The target is a HIT domain-containing protein from Micromonosporaceae.

Target sequence: MEWTTWPDDWADKKSGRDCVLCTFVREEDPAWGLRIYTGQVANGYLSVRGQIPGYCWVIWRDGHVCEPTEVAPADAQRFFEDLMAVGRAVEGLLAPAKMNYSVLGNSVPHLHGHVVPRPHRDPAPGGPIPWAHLDDGRQPVAEVERMAARLRSCFPAREP

Starting binder sequence: MIDLEKTFFDVLDFLYKYPDPKKNPEEWKLALKIMELLIKEAKKRKDTKSYNFVKNTYDYSLERAR

Backbone model:
Amino acid sequence: MEWTTWPDDWADKKSGRDCVLCTFVREEDPAWGLRIYTGQVANGYLSVRGQIPGYCWVIWRDGHVCEPTEVAPADAQRFFEDLMAVGRAVEGLLAPAKMNYSVLGNSVPHLHGHVVPRPHRDPAPGGPIPWAHLDDGRQPVAEVERMAARLRSCFPAREP
Amino acid sequence: MIDLEKTFFDVLDFLYKYPDPKKNPEEWKLALKIMELLIKEAKKRKDTKSYNFVKNTYDYSLERAR
């Protein structure tokens, strides 16, 4: 195994200049994800990509931060409460073999969490899921839209 | 009696054919109107399950169609 370096533009990515997740929470694009949860400090999105139904992102909403340690402790707590709210909805709806929760940011450093319901028939049981199963390909539109509607119904409806 | 949840998913099946509300404003206007009628009926029946299915997606659909 050879060690390598971060991309040349890593400092720019960390600063939030042209951050794709800052843009995504403002200018949501259904070709990538459907919002299913509007939380205290983060939004939850159902991915339309990959091969794992129910894979969600929980993305910090207000401004650009990279680490949960960069915000006030109460807001860090709220971020993880938002992550768990999405996780509970996914777990309750899909009854997966295992839930995976990850806060990484190695491609896009903007604070976000991955919520991955590992299915009973799984491409890599016993280990971390390869990223290709989360990123490659597109899920059928009808299945993603139906899943999004079901996930949304796991949260109390907002009164008019 | 109309099955509210089934009708809601039929409306979604219709909308999946027209994913861009800016390119298909009339289809989205119709679907949103049907969702509004389903919400009213779910409230009348006190059917919380159907209400949650329709209301939450309706709210997100309004934002998407803005």
């Amino acid at each position: 195994m050879e060690w390598t370096t971060w991309p040349d533009d890593w400092a720019d990515k960390k600063s939030g200049r042209d951050c794709v997740l800052c843009t995504f929470v403002r200018e949501e694009d259904p070709a990538w994800g459907l919002r299913i949860y509007t939380g205290q400090v983060a939004n939850g999105y159902l991915s339309v990509r990959g091969q794992i139904p129910g894979y969600c992102w929980v993305i910090w909403r207000d401004g650009h931060v990279c680490e949960p340690t960069e915000v006030a402790p109460a807001d860090a707590q709220r971020f993880f409460e938002d992550l768990m709210a999405v996780g509970r909805a996914v777990e309750g709806l899909l009854a997966p073999a295992k839930m995976n929760y990850s806060v990484l940011g190695n491609s896009v450093p903007h604070l976000h969490g991955h919520v991955v319901p590992r299915p009973h028939r799984d491409p890599a049981p016993g280990g971390p899921i390869p990223w290709a199963h989360l990123d490659d390909g597109r899920q059928p539109v009808a299945e993603v839209e139906r899943m999004a509607a079901r996930l949304r119904s796991c949260f109390p409806a907002r009164e008019p | 009696m109309i099955d509210l949840e089934k009708t809601f998913f039929d409306v979604l099946d219709f909308l999946y054919k027209y994913p861009d509300p800016k390119k298909n404003p009339e289809e989205w206007k119709l679907a949103l109107k049907i969702m509004e009628l389903l919400i009213k009926e779910a409230k009348k029946r006190k059917d919380t399950k159907s209400y949650n299915f329709v209301k939450n997606t309706y709210d997100y659909s309004l934002e998407r169609a803005r």

All structures and effects on binding described here come from a computer model's assessment of the interface, and none has been measured.

## Candidate 1: N56D

N56, in helix 3 of the binder, hydrogen-bonds to the target backbone at R152 and F155 and rests against R152 and A157. Relative to the starting design, which is the first reference, N56D is predicted to destabilize the complex greatly. The model finds no reliable binding arrangement. Aspartate is similar in size but cannot donate hydrogen bonds, so it probably fails to engage the backbone carbonyls.

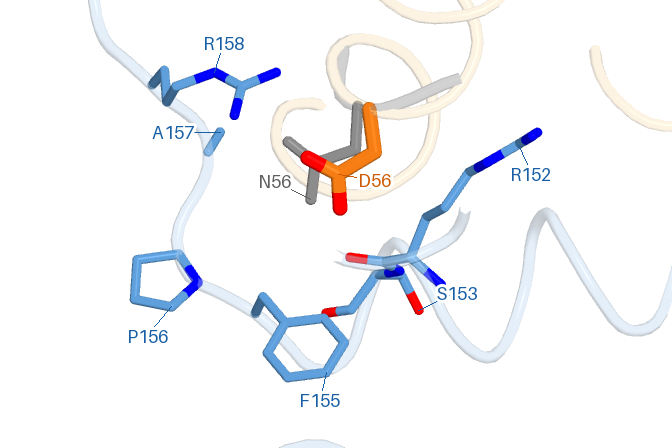
N56D laid onto the reference pose near target R152 and F155, with the old side chain gray, the new one orange and target residues blue. Here and below, any dashes link polar atoms that lie close in one sampled model; the text goes by what most predictions agree on, which may be fewer bonds.

## Candidate 2: R64K

Near the end of helix 3, binder R64 touches target P30 and forms a salt bridge with E145. With lysine here, the modelled interaction gets much weaker, and the binder's placement becomes uncertain. Positive charge alone appears insufficient: arginine's longer reach and flat guanidinium group may be needed to serve both partners.

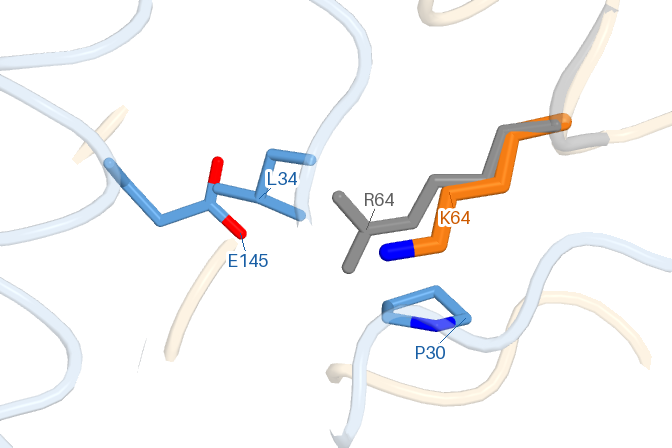
R64K overlaid on the reference pose beside target P30, L34 and E145.

## Candidate 3: N56F

This substitution puts an aromatic ring in place of the binder amide that bonds to the backbone of target R152 and F155. The prediction is a severely destabilized complex with no dependable pose. Phenylalanine cannot make those hydrogen bonds, and its bulk may also crowd the target loop.

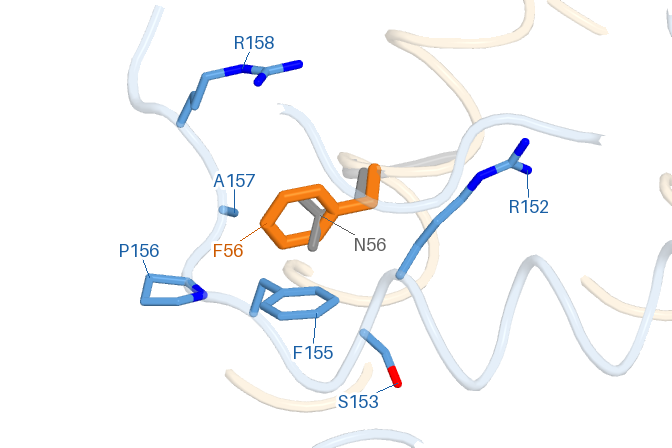
N56F laid onto the reference pose beside target R152, F155 and A157.

## Candidate 4: N56E

Glutamate offers a longer polar side chain where binder N56 meets target R152, F155 and A157. The modelled interaction becomes far weaker, leaving no trustworthy contacts to inspect. Like aspartate, glutamate lacks a donor and probably brings negative charge close to backbone oxygens.

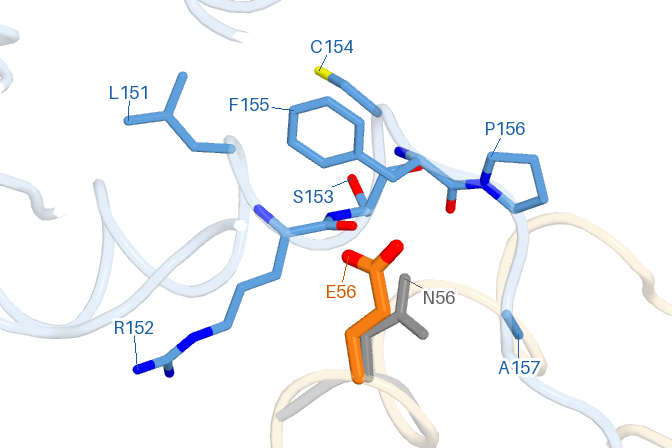
N56E superimposed on the reference pose near target R152, S153 and F155.

## Candidate 5: Y16E

In binder helix 1, Y16 lies against V141 and A142 of the target helix. Replacing it with glutamate is predicted to destabilize the complex sharply, and no convincing docked structure emerges. A likely reason is that a carboxylate pays to shed water and gains little from these nonpolar neighbours. Nearby target E145 may also repel it.

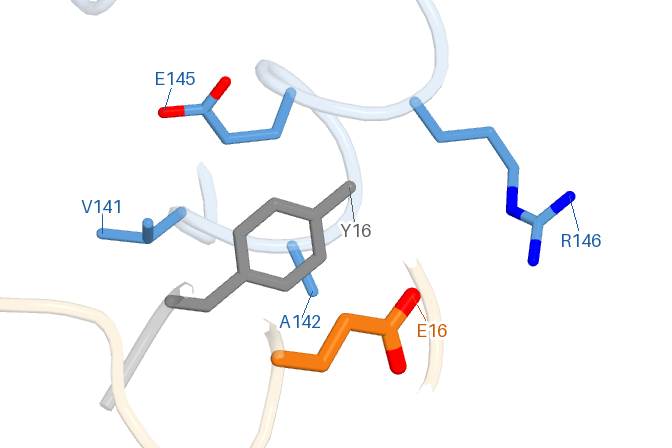
Y16E with target V141, A142, E145 and R146.

## Candidate 6: F53M

Methionine replaces binder F53, whose ring projects from helix 3 onto target R150 and S153. The modelled interaction gets much stronger, and this candidate becomes the reference. M53 contacts target A149 and S153. Binder N52 now meets target F155 and P156, while binder Y60 loses a hydrogen bond to the backbone of target Y37. The slimmer, flexible side chain may let helix 3 settle closer to the target loop.

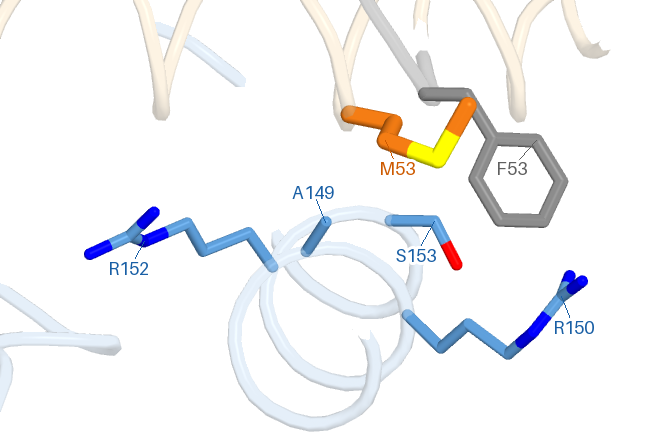
F53M with target A149, R150 and S153.

## Candidate 7: S61Y

Binder S61, in helix 3, makes no lasting contact with the target. Substituting tyrosine is predicted to stabilize the complex, so the reference now carries F53M+S61Y. Y61 hydrogen-bonds to target E145, probably spanning a gap too wide for serine. Its binder neighbour Y60 gains contact with target L34 while giving up contact with I36 and its hydrogen bonds to T38.

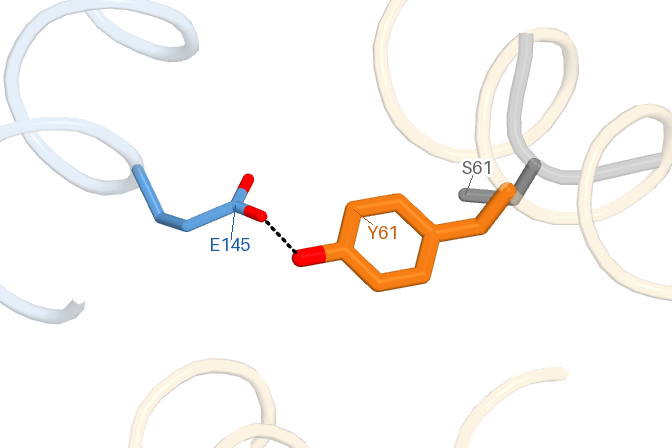
S61Y with target E145.

## Candidate 8: K43R

K43, in binder helix 2, has no consistent target partner in this reference. Exchanging it for arginine leaves the modelled interaction essentially unchanged, and lysine is retained. R43 does form a salt bridge with target E159, but a pair so near the end of the target chain may be too mobile or exposed to add much.

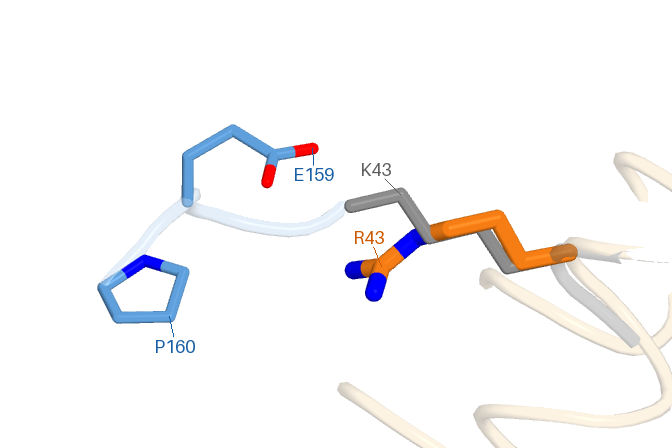
K43R with target E159 and P160.

## Candidate 9: Y60F

Binder Y60, in helix 3, sits against target L34, R35 and R152. Phenylalanine removes only its hydroxyl. The substitution is predicted to destabilize the complex greatly. F60 keeps target R35 and R152 but trades L34 for I36, and binder Y61 now also presses against target E145. Because Y60 shows no hydrogen bond in this reference, the contacts do not explain so large a loss.

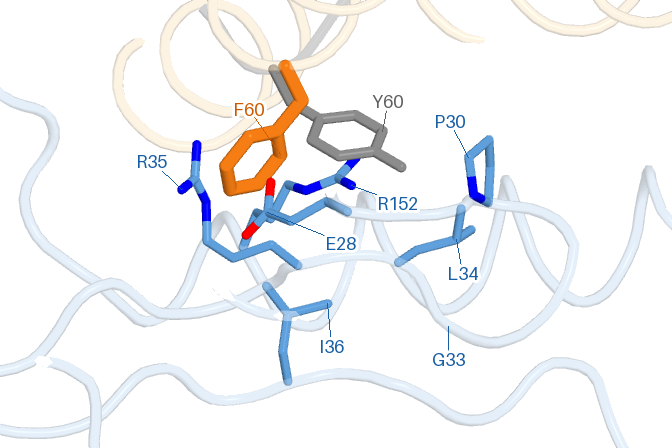
Y60F with target L34, R35, I36 and R152.

## Candidate 10: Y16I

In the current reference, binder Y16 touches target V141, A142 and E145 and hydrogen-bonds to the backbone of R146. With isoleucine in its place, the modelled interaction gets stronger, making Y16I+F53M+S61Y the reference. I16 touches only target E145, so added contact cannot account for the gain at this position. Taken with Y16E, the result suggests that a compact nonpolar group suits this spot better than a large ring or a negative charge.

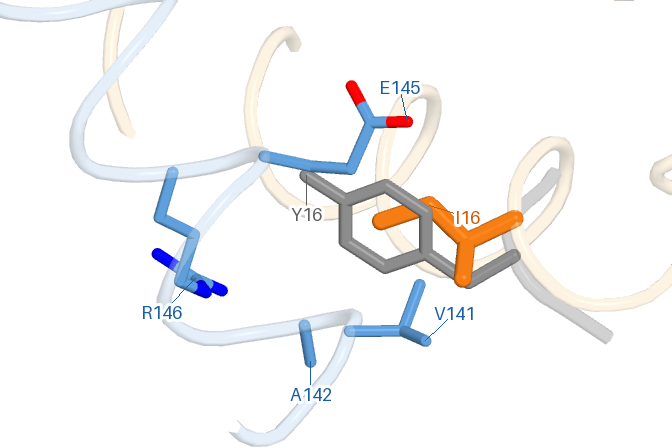
Y16I with target V141, A142, E145 and R146.

## Candidate 11: N56A

Binder N56 still bonds to the backbone of target R152 and F155, and alanine trims it to a methyl group. A large destabilization is predicted. A56 merely touches target R152. Three other contacts present in this reference also disappear: binder F9 with target A149, binder K49 with target S153, and a salt bridge from binder K43 to target E159. Since alanine adds neither bulk nor charge, the missing amide is the simplest explanation for all four substitutions at this position.

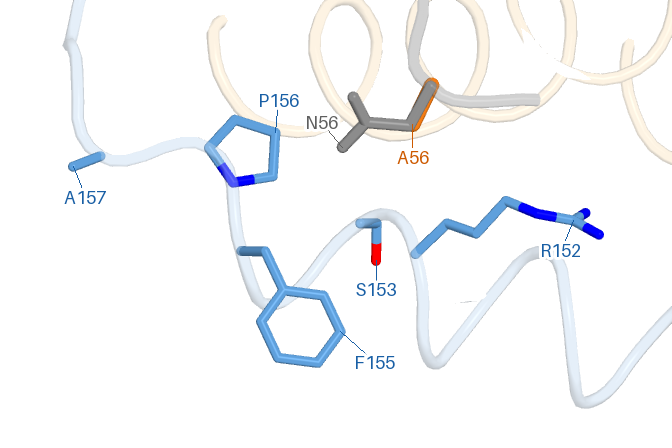
N56A with target R152, F155 and A157.

## Candidate 12: Y60F

Phenylalanine now replaces binder Y60 in the reference containing I16, where the tyrosine still contacts target L34, R35 and R152. The modelled interaction gets weaker, though less dramatically than in candidate 9. F60 keeps the same partners. The hydroxyl thus seems to matter in both backgrounds, for a reason the contacts do not reveal.

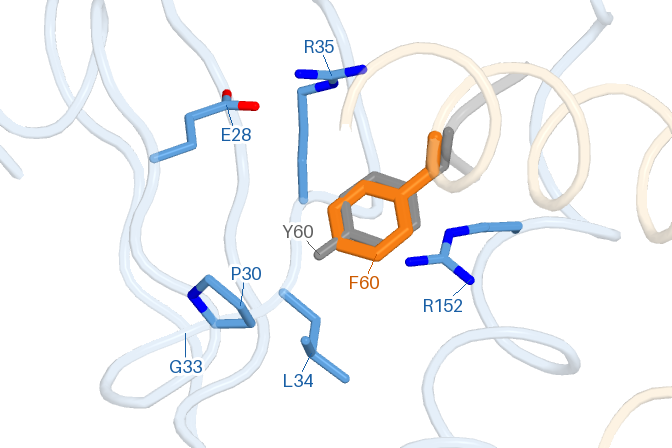
Y60F with target L34, R35 and R152.

## Candidate 13: E63N

Binder E63, in helix 3, forms a salt bridge with target R35 but also lies near the negatively charged target E28. With neutral asparagine, the predicted stability is about the same, and the reference stands. N63 makes only glancing contact with either residue. Losing an attraction and relieving a repulsion may roughly cancel.

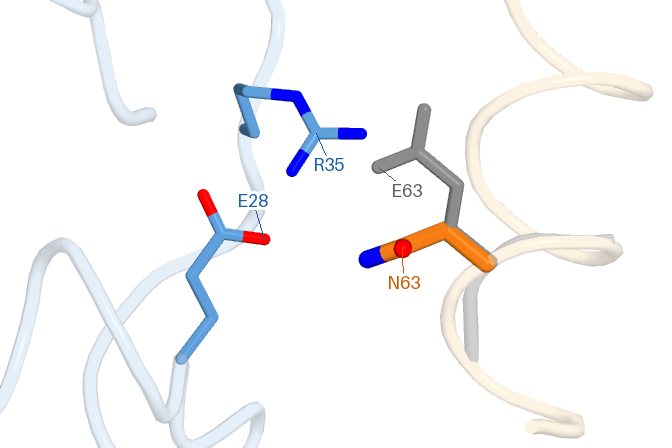
E63N with target E28 and R35.

## Candidate 14: Y60E

Here glutamate replaces the binder ring that lies against target L34, R35 and R152. The change is predicted to destabilize the complex. E60 touches both arginines and forms a salt bridge with R35, but it loses L34 and sits near the like charge of target E28.

Elsewhere, binder R64 approaches target R152, another pairing of like charges. Binder K43 and K55 lose their polar links to target E159 and R158, respectively, while binder I16 and Y61 gain packing against target A142 and E145. The new attractions apparently cannot repay the lost ring and added repulsion.

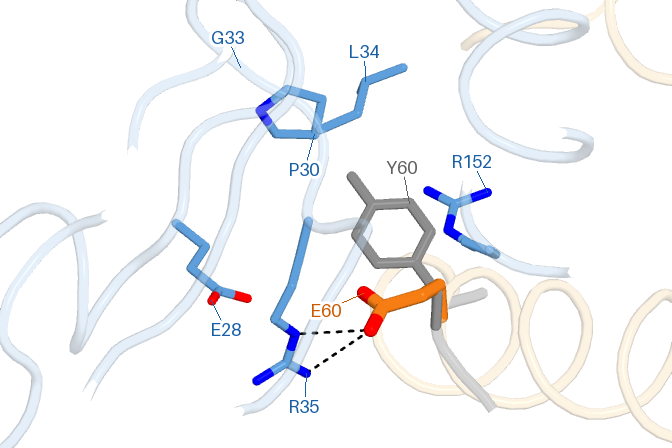
Y60E with target E28, L34, R35 and R152.

## Candidate 15: F9E

F9, in binder helix 1, covers target R146, A149 and R150. When it becomes glutamate, the modelled interaction gets weaker. E9 forms a salt bridge with target R150, and binder I16 picks up target A142, but the ring's packing is gone. Arginines offer broad surfaces as well as charge, and covering them seems to be worth more here than an ion pair.

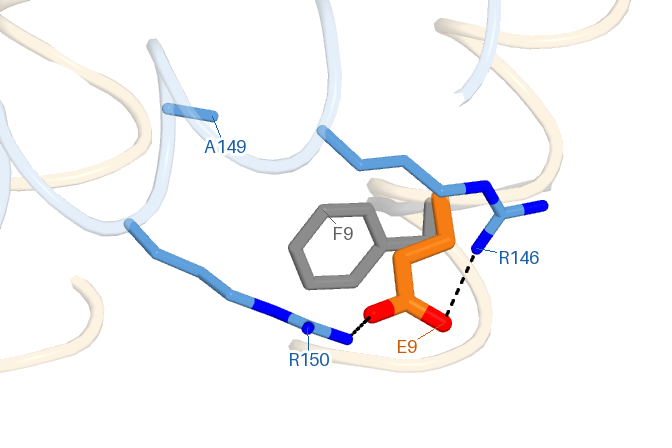
F9E with target R146, A149 and R150.

## Candidate 16: D13Q

Binder D13, in helix 1, forms a salt bridge with target R146. Glutamine lengthens the side chain and removes its charge. This is predicted to destabilize the complex severely, and the binder can no longer be placed with confidence. The salt bridge probably anchors helix 1, although the effects of charge and length cannot be separated here.

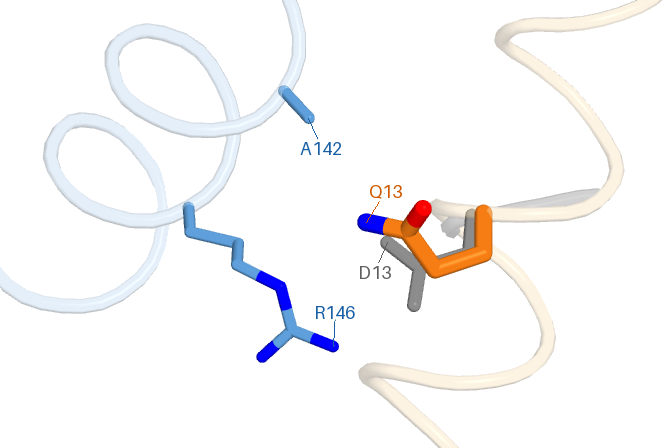
D13Q laid onto the reference pose beside target A142 and R146.

## Candidate 17: M53H

Histidine replaces binder M53, which nestles against target A149 and S153. The modelled interaction gets much weaker. H53 keeps only S153. Binder I16 gains target A142, but binder K43, K49 and N52 lose contact with target E159, S153 and F155, respectively. Both phenylalanine and histidine fare much worse than methionine, suggesting that a rigid ring fits poorly here.

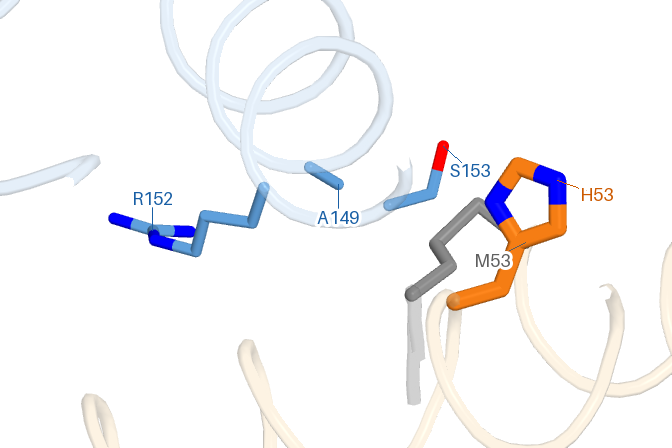
M53H with target A149, R152 and S153.

## What the predictions favor

The best design in the series is candidate 10, Y16I+F53M+S61Y, whose modelled interaction is much stronger than that of the starting binder.

Final binder sequence: MIDLEKTFFDVLDFLIKYPDPKKNPEEWKLALKIMELLIKEAKKRKDTKSYNMVKNTYDYYLERAR

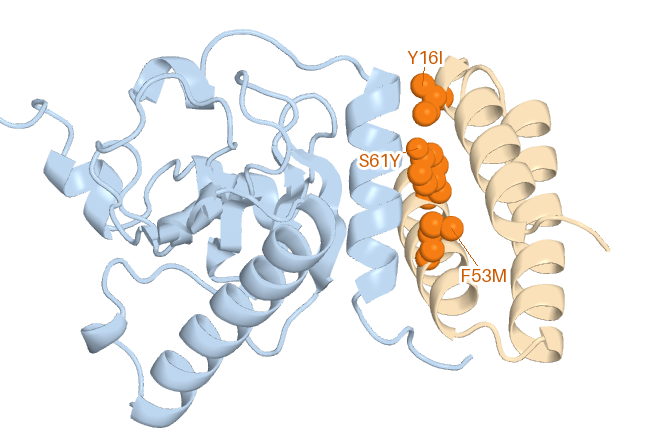
The whole final complex, with the target pale blue, the binder pale orange and side chains that differ from the start shown as orange spheres.

The predictions favor a binder that engages the target mainly through helices 1 and 3. On helix 3, position 56 calls for asparagine, whose amide bonds to the target backbone at R152 and F155. Position 53 prefers flexible, nonpolar methionine against target A149 and S153, and position 60 prefers tyrosine, hydroxyl included, against target L34, R35 and R152. Tyrosine at binder position 61 and arginine at 64 both engage target E145. On helix 1, the favored residues are an aromatic ring at 9, aspartate at 13 opposite target R146, and compact, nonpolar isoleucine at 16.

The changes to avoid in the binder, according to the model, are replacing the N56 amide, placing a ring at 53, removing the Y60 hydroxyl, and exchanging D13 for glutamine or R64 for lysine. Glutamate is disfavored at 9, 16 and 60, whereas positions 43 and 63 tolerate the substitutions tried. Although this target surface is rich in arginine, the predictions favor keeping the rings that cover those arginines over trading them for new salt bridges.